A binder that settles on the face of a beta sheet has to cover nonpolar side chains while accommodating the polar and charged groups among them. This site on a carboxypeptidase regulatory-like domain-containing protein posed that problem: its strands mixed leucine, valine, alanine and glycine with histidine and arginine, and its loops added prolines and acids. The binder was a nanobody. All structures and binding outcomes here were computed, not measured.

The target sequence was: MSEAAGDRMLHQGQVLRDDGAPVPGALVAVVSGTAPTPEVGIRCDSEGRFRIALPPGRFRLTAHAPDGALGSTEIEAVGATAAAPVEIRIVLERSP

The starting nanobody was: DVQLQESGGGLVQAGGSLRLSCAASGSISSIDVTGWWRQAPGKEREFVARILLGTITFLADSVKGRFTISIDSAENTLALQMNRLKPEDTAVYYCFAYIGRHYWGQGTQVTVSS

Folding the sequences together gives this model.
């Protein structure tokens, strides 16, 4: 059996508009990274918050508002034996 | 960095079909997000469809079941197949690519007559 979900750590985050307002129902996905991830998309709650389990590495995440607005961030995820996970913030660009 | 050019717009009767294409200067299948927005006269731009990493598609509720978004990696093009068109689909359709920021095409007019 190859590695399952070992060494992944739960990271918390929030999707915000550029004025700081939370984005209810946003979708968050990993678009690139230094290790495989099991989830493509995670739906945010009513306050734009999400949780994502990530192995150690560097990852680029995108956030997608229901109205189509997008944002991205790069993060460095740490393993279960490291310091507390980084709080992730993804700020959406203004809609075109 | 990324240059996009739409084609395939035109006039079509309600109930008809139209296929839009978007040519990209870089490898389109490796771009984080690509897709389509549209803008009808006097209205704000409206999200239509997007494709994540060339595989995972999302469509606006107003076009689900009628539109399909796809990538042809060999031709390096993004496509929007539009079926069962309605007059409310009349708009300028813009292709976009997102990698760190948005890149837009010039737009192509789609007009659906009753």
């Amino acid at each position: 059996m190859s590695e399952a979900a070992g060494d992944r750590m739960l990271h918390q985050g929030q999707v915000l508009r550029d004025d700081g307002a939370p984005v209810p129902g946003a979708l968050v996905a990993v678009v690139s990274g230094t290790a495989p991830t099991p989830e493509v998309g995670i739906r945010c709650d009513s306050e734009g918050r999400f949780r994502i389990a990530l192995p150690p590495g560097r990852f680029r995440l995108t956030a997608h508002a229901p109205d189509g607005a997008l944002g991205s961030t790069e993060i460095e995820a740490v393993g279960a034996t490291a310091a507390a996970p980084v709080e992730i913030r993804i700020v959406l660009e203004r809609s075109p | 960095d990324v240059q996009l050019q739409e084609s395939g717009g035109g006039l079509v009767q309600a109930g008809g079909s139209l296929r839009l294409s978007c040519a990209a200067s870089g490898s389109i299948s490796s771009i984080d997000v690509t897709g389509w927005w549209r803008q009808a006269p006097g209205k704000e731009r409206e999200f239509v469809a997007r494709i994540l990493l060339g595989t995972i598609t999302f469509l606006a509720d107003s076009v689900k079941g009628r539109f399909t978004i796809s990538i042809d990696s060999a031709e390096n093009t993004l496509a929007l197949q539009m079926n069962r068109l309605k007059p409310e689909d009349t708009a300028v359709y813009y292709c976009f690519a997102y990698i760190g920021r948005h890149y837009w095409g010039q737009g192509t007019q789609v007009t659906v007559s009753s």

Residues are numbered sequentially along each chain, not by an antibody scheme. The nanobody's three variable loops all met the target: CDR1 at Val31, Arg60, His64 and Leu70, CDR2 at Leu27, Val31 and His64, and CDR3 at Leu70 through Ser72 and at Glu93. Its framework lay against target Asp67, Gly68 and Pro96. Each design was made from the current lead, the best so far, which was initially the starting nanobody.

The first design changed Val33 to Ala in CDR1, where the valine rested against target His64 and Leu70. This variant was predicted to bind less tightly than the current lead and was set aside. Alanine only grazed those residues, so the valine's methyl groups had probably filled useful space.

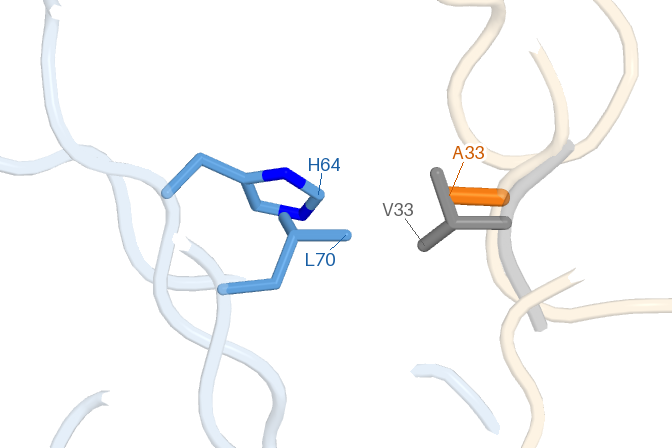
Val33 to Ala, with the old side chain in gray, the new one in orange, and target His64 and Leu70 in blue. These views use one predicted model apiece and draw its polar contacts as dashes; the description keeps to bonds found in a majority of the models.

Next came Tyr98 to Ile in CDR3. The tyrosine lay across target Leu70, Gly71, Ser72 and Glu93 and hydrogen-bonded to the backbone and side chain of Ser72. The change was computed to be strongly unfavorable for binding and was dropped. The variant could not be placed reliably on the target. Glycine leaves a strand's backbone exposed, and a flat ring plausibly covered that surface better than a branched chain could.

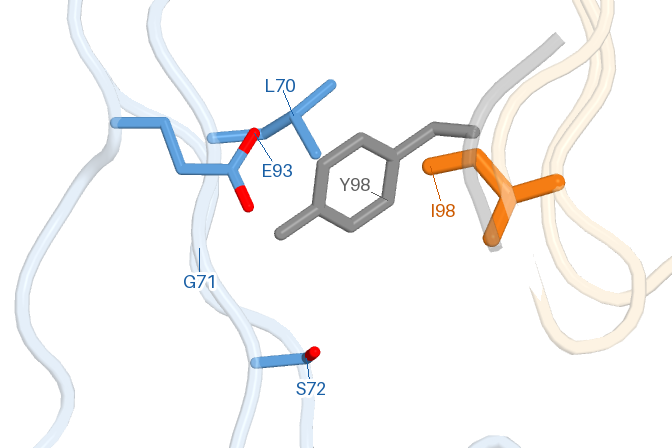
Tyr98 to Ile, beside target Leu70, Gly71, Ser72 and Glu93.

Ile99 to Val shortened the neighboring CDR3 residue, which only brushed target Arg60. Versus the current lead, the variant was predicted to be about an equally good binder, and isoleucine stayed. Valine made no consistent target contact, suggesting that the missing carbon had contributed little.

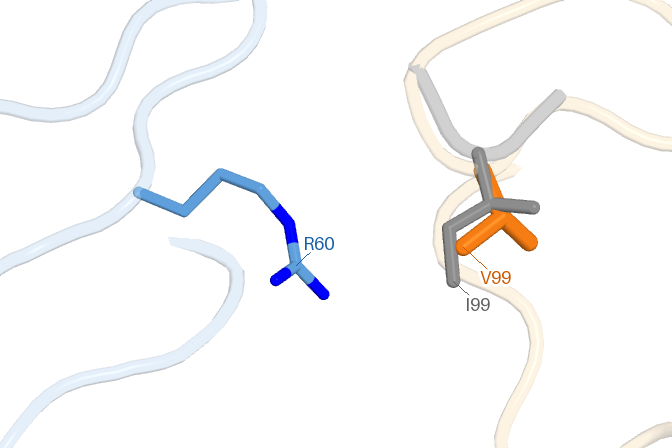
Ile99 to Val, shown with target Arg60.

Tyr98 to Ala removed the binder's ring and hydroxyl from the patch formed by target Leu70 through Ser72 and Glu93. This design was predicted to bind far less tightly than the current lead and was discarded. No dependable bound arrangement emerged, but a lone methyl presumably could not span that patch.

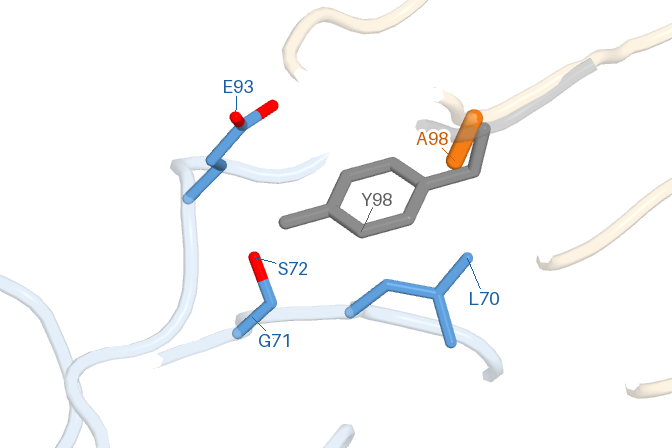
Tyr98 to Ala, laid onto the earlier design's pose, with target Leu70, Gly71, Ser72 and Glu93.

In CDR2, Leu52 to Arg replaced a side chain in light contact with target Ala29, Val31, Thr62 and His64. The change was modelled as highly unfavorable for binding and was not kept. The variant's position on the target was uncertain. A long, charged side chain probably fitted poorly over these largely uncharged residues, where it would shed water with little compensation.

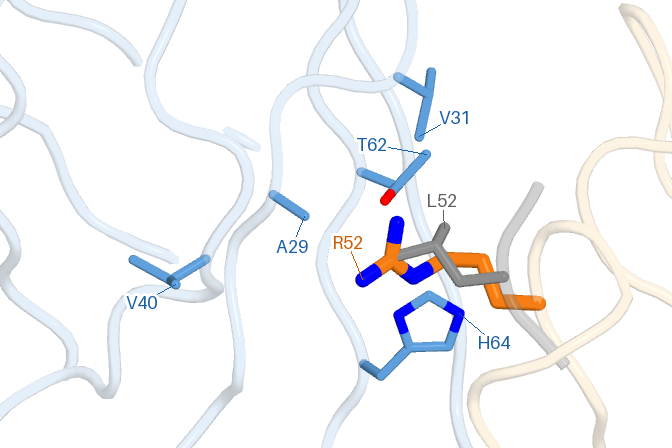
Leu52 to Arg, among target Ala29, Val31, Val40, Thr62 and His64.

Leu52 to Asn put a neutral amide where the leucine had skimmed that same patch. Versus the current lead, the variant was expected to be a much weaker binder, so leucine remained. Again there was no trustworthy model of the complex. Asparagine branches much as leucine does but is smaller and polar, which suggested that nonpolar character was part of what this position needed.

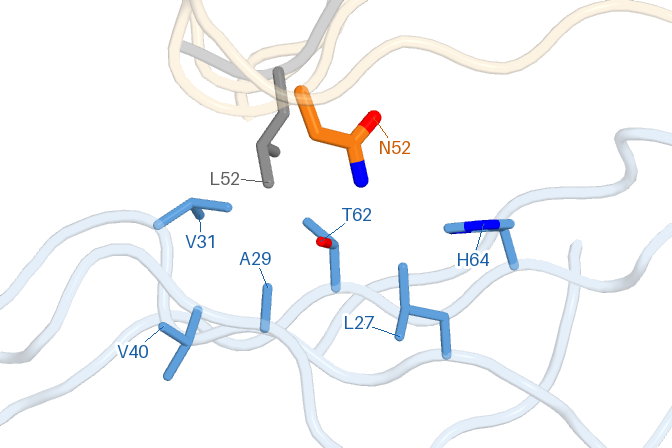
Leu52 to Asn, with target Leu27, Ala29, Val31, Val40, Thr62 and His64.

Tyr98 to Asn exchanged the CDR3 ring, which covered target Gly71 and its neighbors and hydrogen-bonded to Ser72, for a short amide. The design was predicted to bind far less tightly than the current lead and was dropped. Its contacts could not be assigned with confidence, but an ability to form hydrogen bonds was apparently no substitute for the ring's reach and surface.

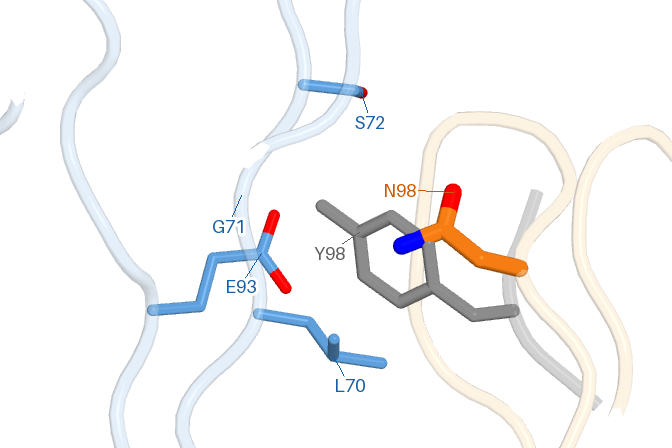
Tyr98 to Asn, next to target Leu70, Gly71, Ser72 and Glu93.

Farther along CDR3 came His102 to Tyr. The histidine touched target Leu70 and hydrogen-bonded to Glu93. The change was predicted to be favorable for binding, and this design became the current lead. Tyrosine gave up the hydrogen bond but lay against both target residues, while binder Arg50 gained contact with Leu70. The larger ring's packing seems to have outweighed the lost bond, perhaps because exposed hydrogen bonds must compete with water.

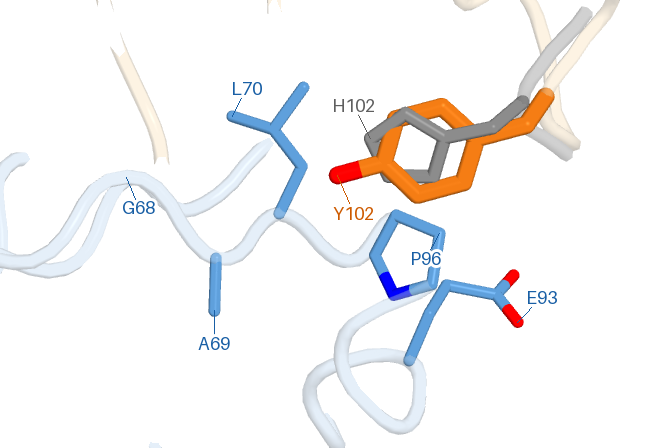
His102 to Tyr, with target Gly68, Ala69, Leu70, Glu93 and Pro96.

Tyr102 to Trp then enlarged the ring that sat against target Leu70 and Glu93. Versus the current lead, the variant was computed to be the weaker binder, and tyrosine was retained. Tryptophan kept Leu70 but traded Glu93 for target Ser95 and Pro96. Binder Val33 regained packing with target His64, whereas binder Arg50 and Tyr98 lost theirs with Leu70 and Ser72, respectively. The bulkier ring may have unsettled the fit around it.

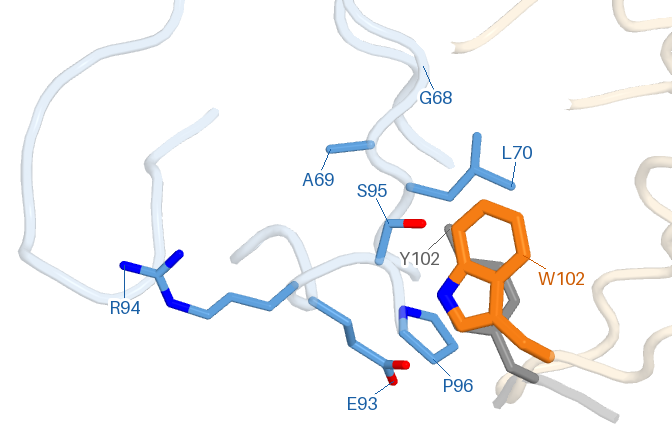
Tyr102 to Trp, with target Gly68 through Leu70 and Glu93 through Pro96.

Val33 to Arg altered the CDR1 valine, which in the current lead leaned on target Leu70. This variant was predicted to bind far less tightly and was set aside. No reliable placement was found for it. Taken with the alanine result, this suggested a space suited to a compact nonpolar side chain, with little tolerance for a long, charged one.

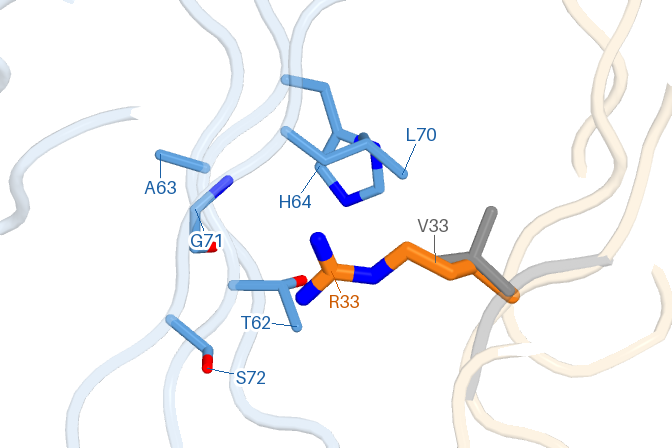
Val33 to Arg, laid onto the earlier design's pose, with target Thr62 through His64 and Leu70 through Ser72.

Leu53 to Asn changed a CDR2 residue that nestled against target Val31. It was modelled as unfavorable for binding and was not carried forward. Asparagine still touched Val31 and added a hydrogen bond to its backbone. That bond probably did not repay the cost of stripping water from the amide and giving up a good nonpolar match.

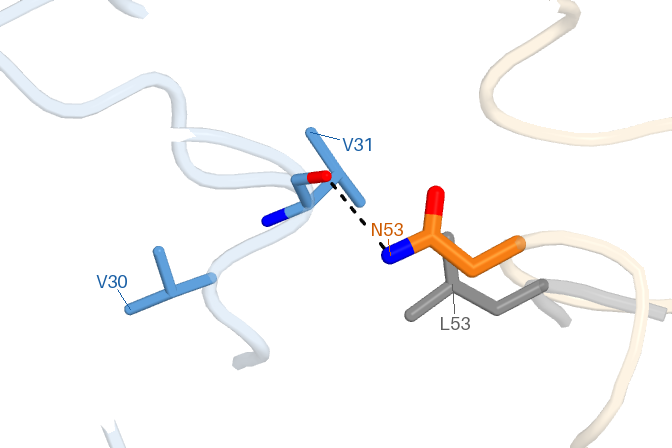
Leu53 to Asn, beside target Val30 and Val31.

Tyr98 to Phe removed a hydroxyl from CDR3. In the current lead, the tyrosine covered target Leu70, Gly71, Ser72 and Glu93, with hydrogen bonds to Glu93 and the Ser72 backbone. Versus that lead, the variant was predicted to be the stronger binder and replaced it, carrying Phe98 and Tyr102 forward. Phenylalanine covered the same residues, and binder Tyr102 gained a hydrogen bond to the backbone of target Leu70. The earlier losses at position 98 therefore most likely reflected the missing ring. The hydroxyl may have cost more to bury than its bonds returned.

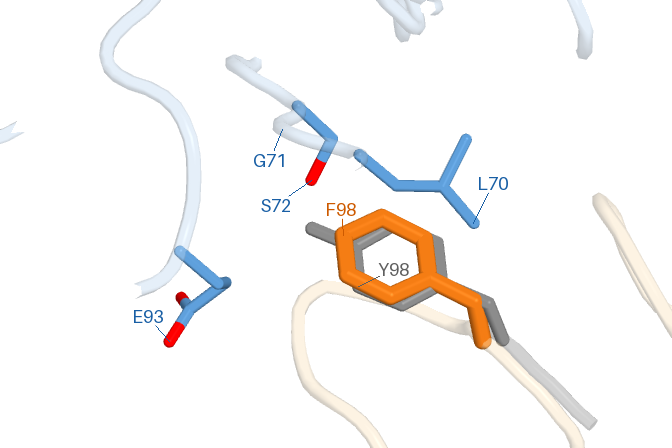
Tyr98 to Phe, shown with target Leu70, Gly71, Ser72 and Glu93.

In CDR1, Asp32 to Gln replaced an acid that touched target Val31 and formed a salt bridge with Arg60. The design was expected to bind far less tightly than the current lead and was discarded. Glutamine kept the Val31 contact, and binder Val33 picked up target His64, but the salt bridge disappeared. Losing that charge pair was the likeliest cause, although glutamine is also longer.

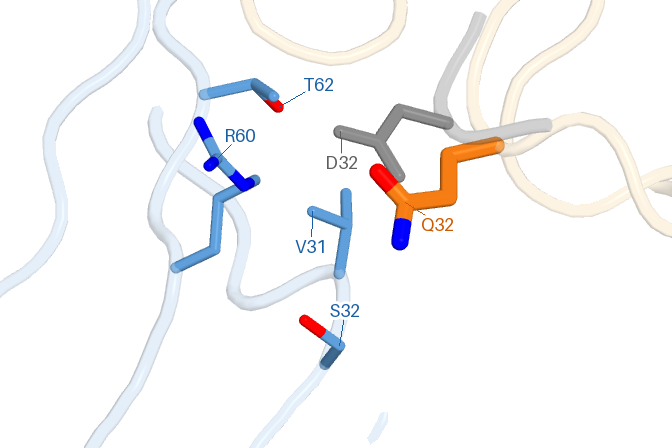
Asp32 to Gln, with target Val31, Ser32, Arg60 and Thr62.

Phe58 to Met swapped a CDR2 ring resting on target Leu27 for a flexible chain. The change was computed to be favorable for binding, and Met58 joined Phe98 and Tyr102 in the current lead. Methionine contacted target Pro66 instead of Leu27, and binder Val33 gained packing against target His64. Flexibility may have let the nanobody settle more comfortably, though the contacts alone did not establish why.

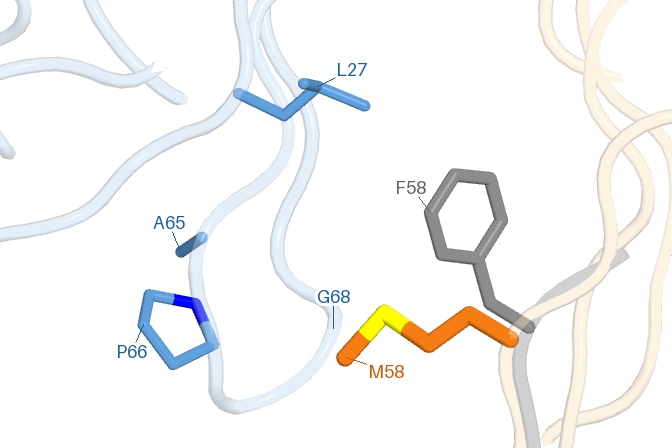
Phe58 to Met, among target Leu27, Ala65, Pro66 and Gly68.

Leu52 to Ala trimmed the CDR2 leucine, which by now sat against target His64. Versus the current lead, the variant was predicted to be a much weaker binder and was dropped. Alanine scarcely reached His64. Being nonpolar was apparently insufficient without the volume to fill the gap.

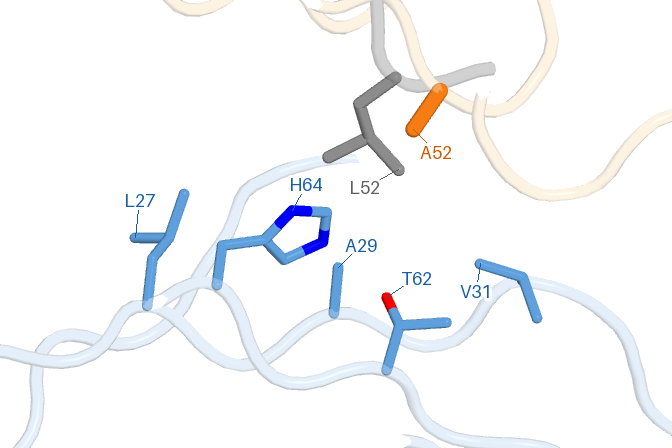
Leu52 to Ala, with target Leu27, Ala29, Val31, Thr62 and His64.

Leu52 to Trp placed a large ring where leucine met target His64. This design was modelled as binding far less tightly than the current lead, which stood. Tryptophan contacted target Leu27, Ala29 and His64, while binder Phe47 lost its packing against target Asp67. Although it touched more of the target, the extra bulk may have shifted the rest of the interface.

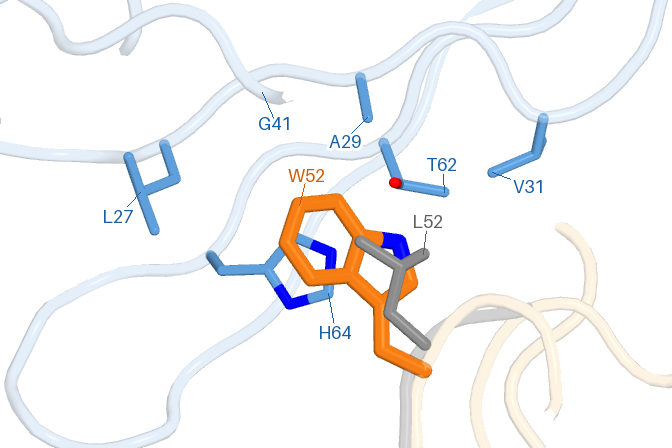
Leu52 to Trp, with target Leu27, Ala29, Val31, Gly41, Thr62 and His64.

Gly100 to Glu added an acid to CDR3, where glycine had only grazed target Ser72 and Glu93. The change was predicted to be roughly neutral for binding, and glycine stayed. Glutamate lay against target Arg60 and formed a salt bridge with it, but also approached the negatively charged target Glu74. Attraction and repulsion may have cancelled.

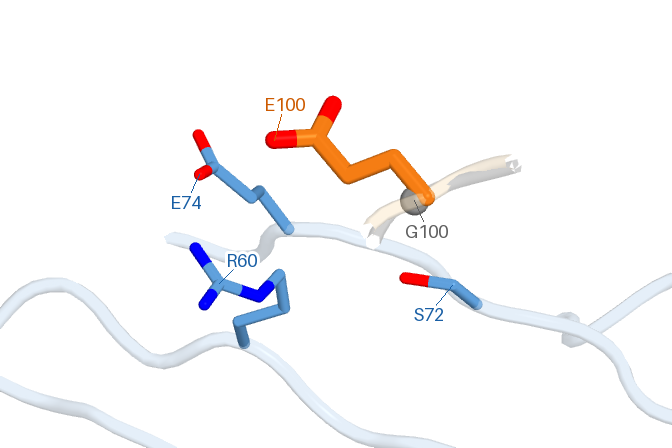
Gly100 to Glu, near target Arg60, Ser72 and Glu74.

Leu52 to Met replaced the leucine against target His64 with an unbranched side chain of similar volume. Versus the current lead, the variant was expected to be a far weaker binder and was not kept. Methionine touched target Ala29 as well as His64, so the contacts did not explain the loss. With the other changes here, it suggested that leucine's shape mattered alongside its size and nonpolar character.

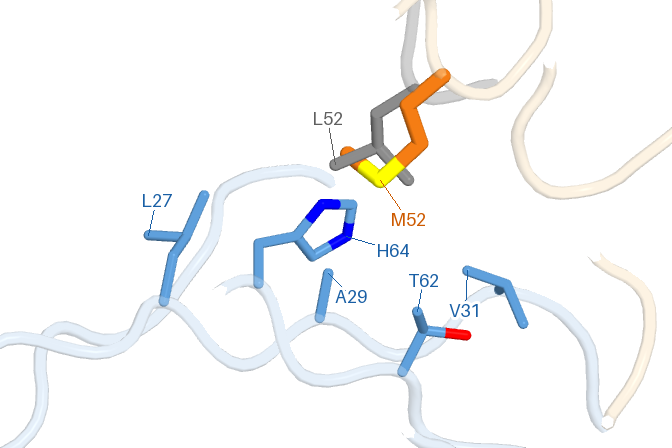
Leu52 to Met, among target Leu27, Ala29, Val31, Thr62 and His64.

The best design overall combined His102 to Tyr, Tyr98 to Phe and Phe58 to Met. It was predicted to bind far better than the starting nanobody, with a confidently modelled interface.

Its sequence was: DVQLQESGGGLVQAGGSLRLSCAASGSISSIDVTGWWRQAPGKEREFVARILLGTITMLADSVKGRFTISIDSAENTLALQMNRLKPEDTAVYYCFAFIGRYYWGQGTQVTVSS

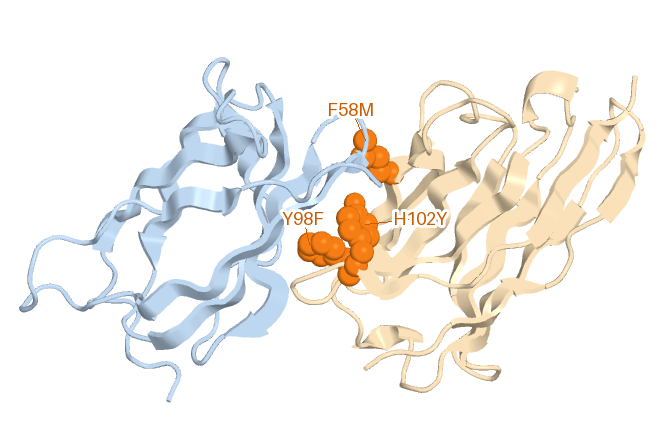
The whole final complex, with the target in pale blue, the binder in pale orange and the side chains that differ from the start as orange spheres.

For this target, the predictions favored aromatic cover over the strand from Leu70 to Ser72 and over Glu93. Binder position 98 did best with phenylalanine, and 102 with tyrosine. Around target Val31, His64 and Leu70, they favored closely fitted aliphatic residues in the binder: valine at 33, leucine at 53 and especially leucine at 52. They also favored Asp32 opposite target Arg60, and methionine at 58 beside target Pro66. Binder Trp37, Arg45, Phe47, Arg50, Phe96 and Trp104 completed the interface but were never varied, and the changes tried at 99 and 100 made little difference.

The predictions argued against removing the ring at 98, enlarging 102 to tryptophan, giving up the acid at 32, putting polar or charged groups in place of those aliphatic residues, or altering the size or shape of 33 and 52. An added hydrogen bond or salt bridge did not by itself improve predicted binding; well-fitted nonpolar surface, with the existing charge pair preserved, fared best.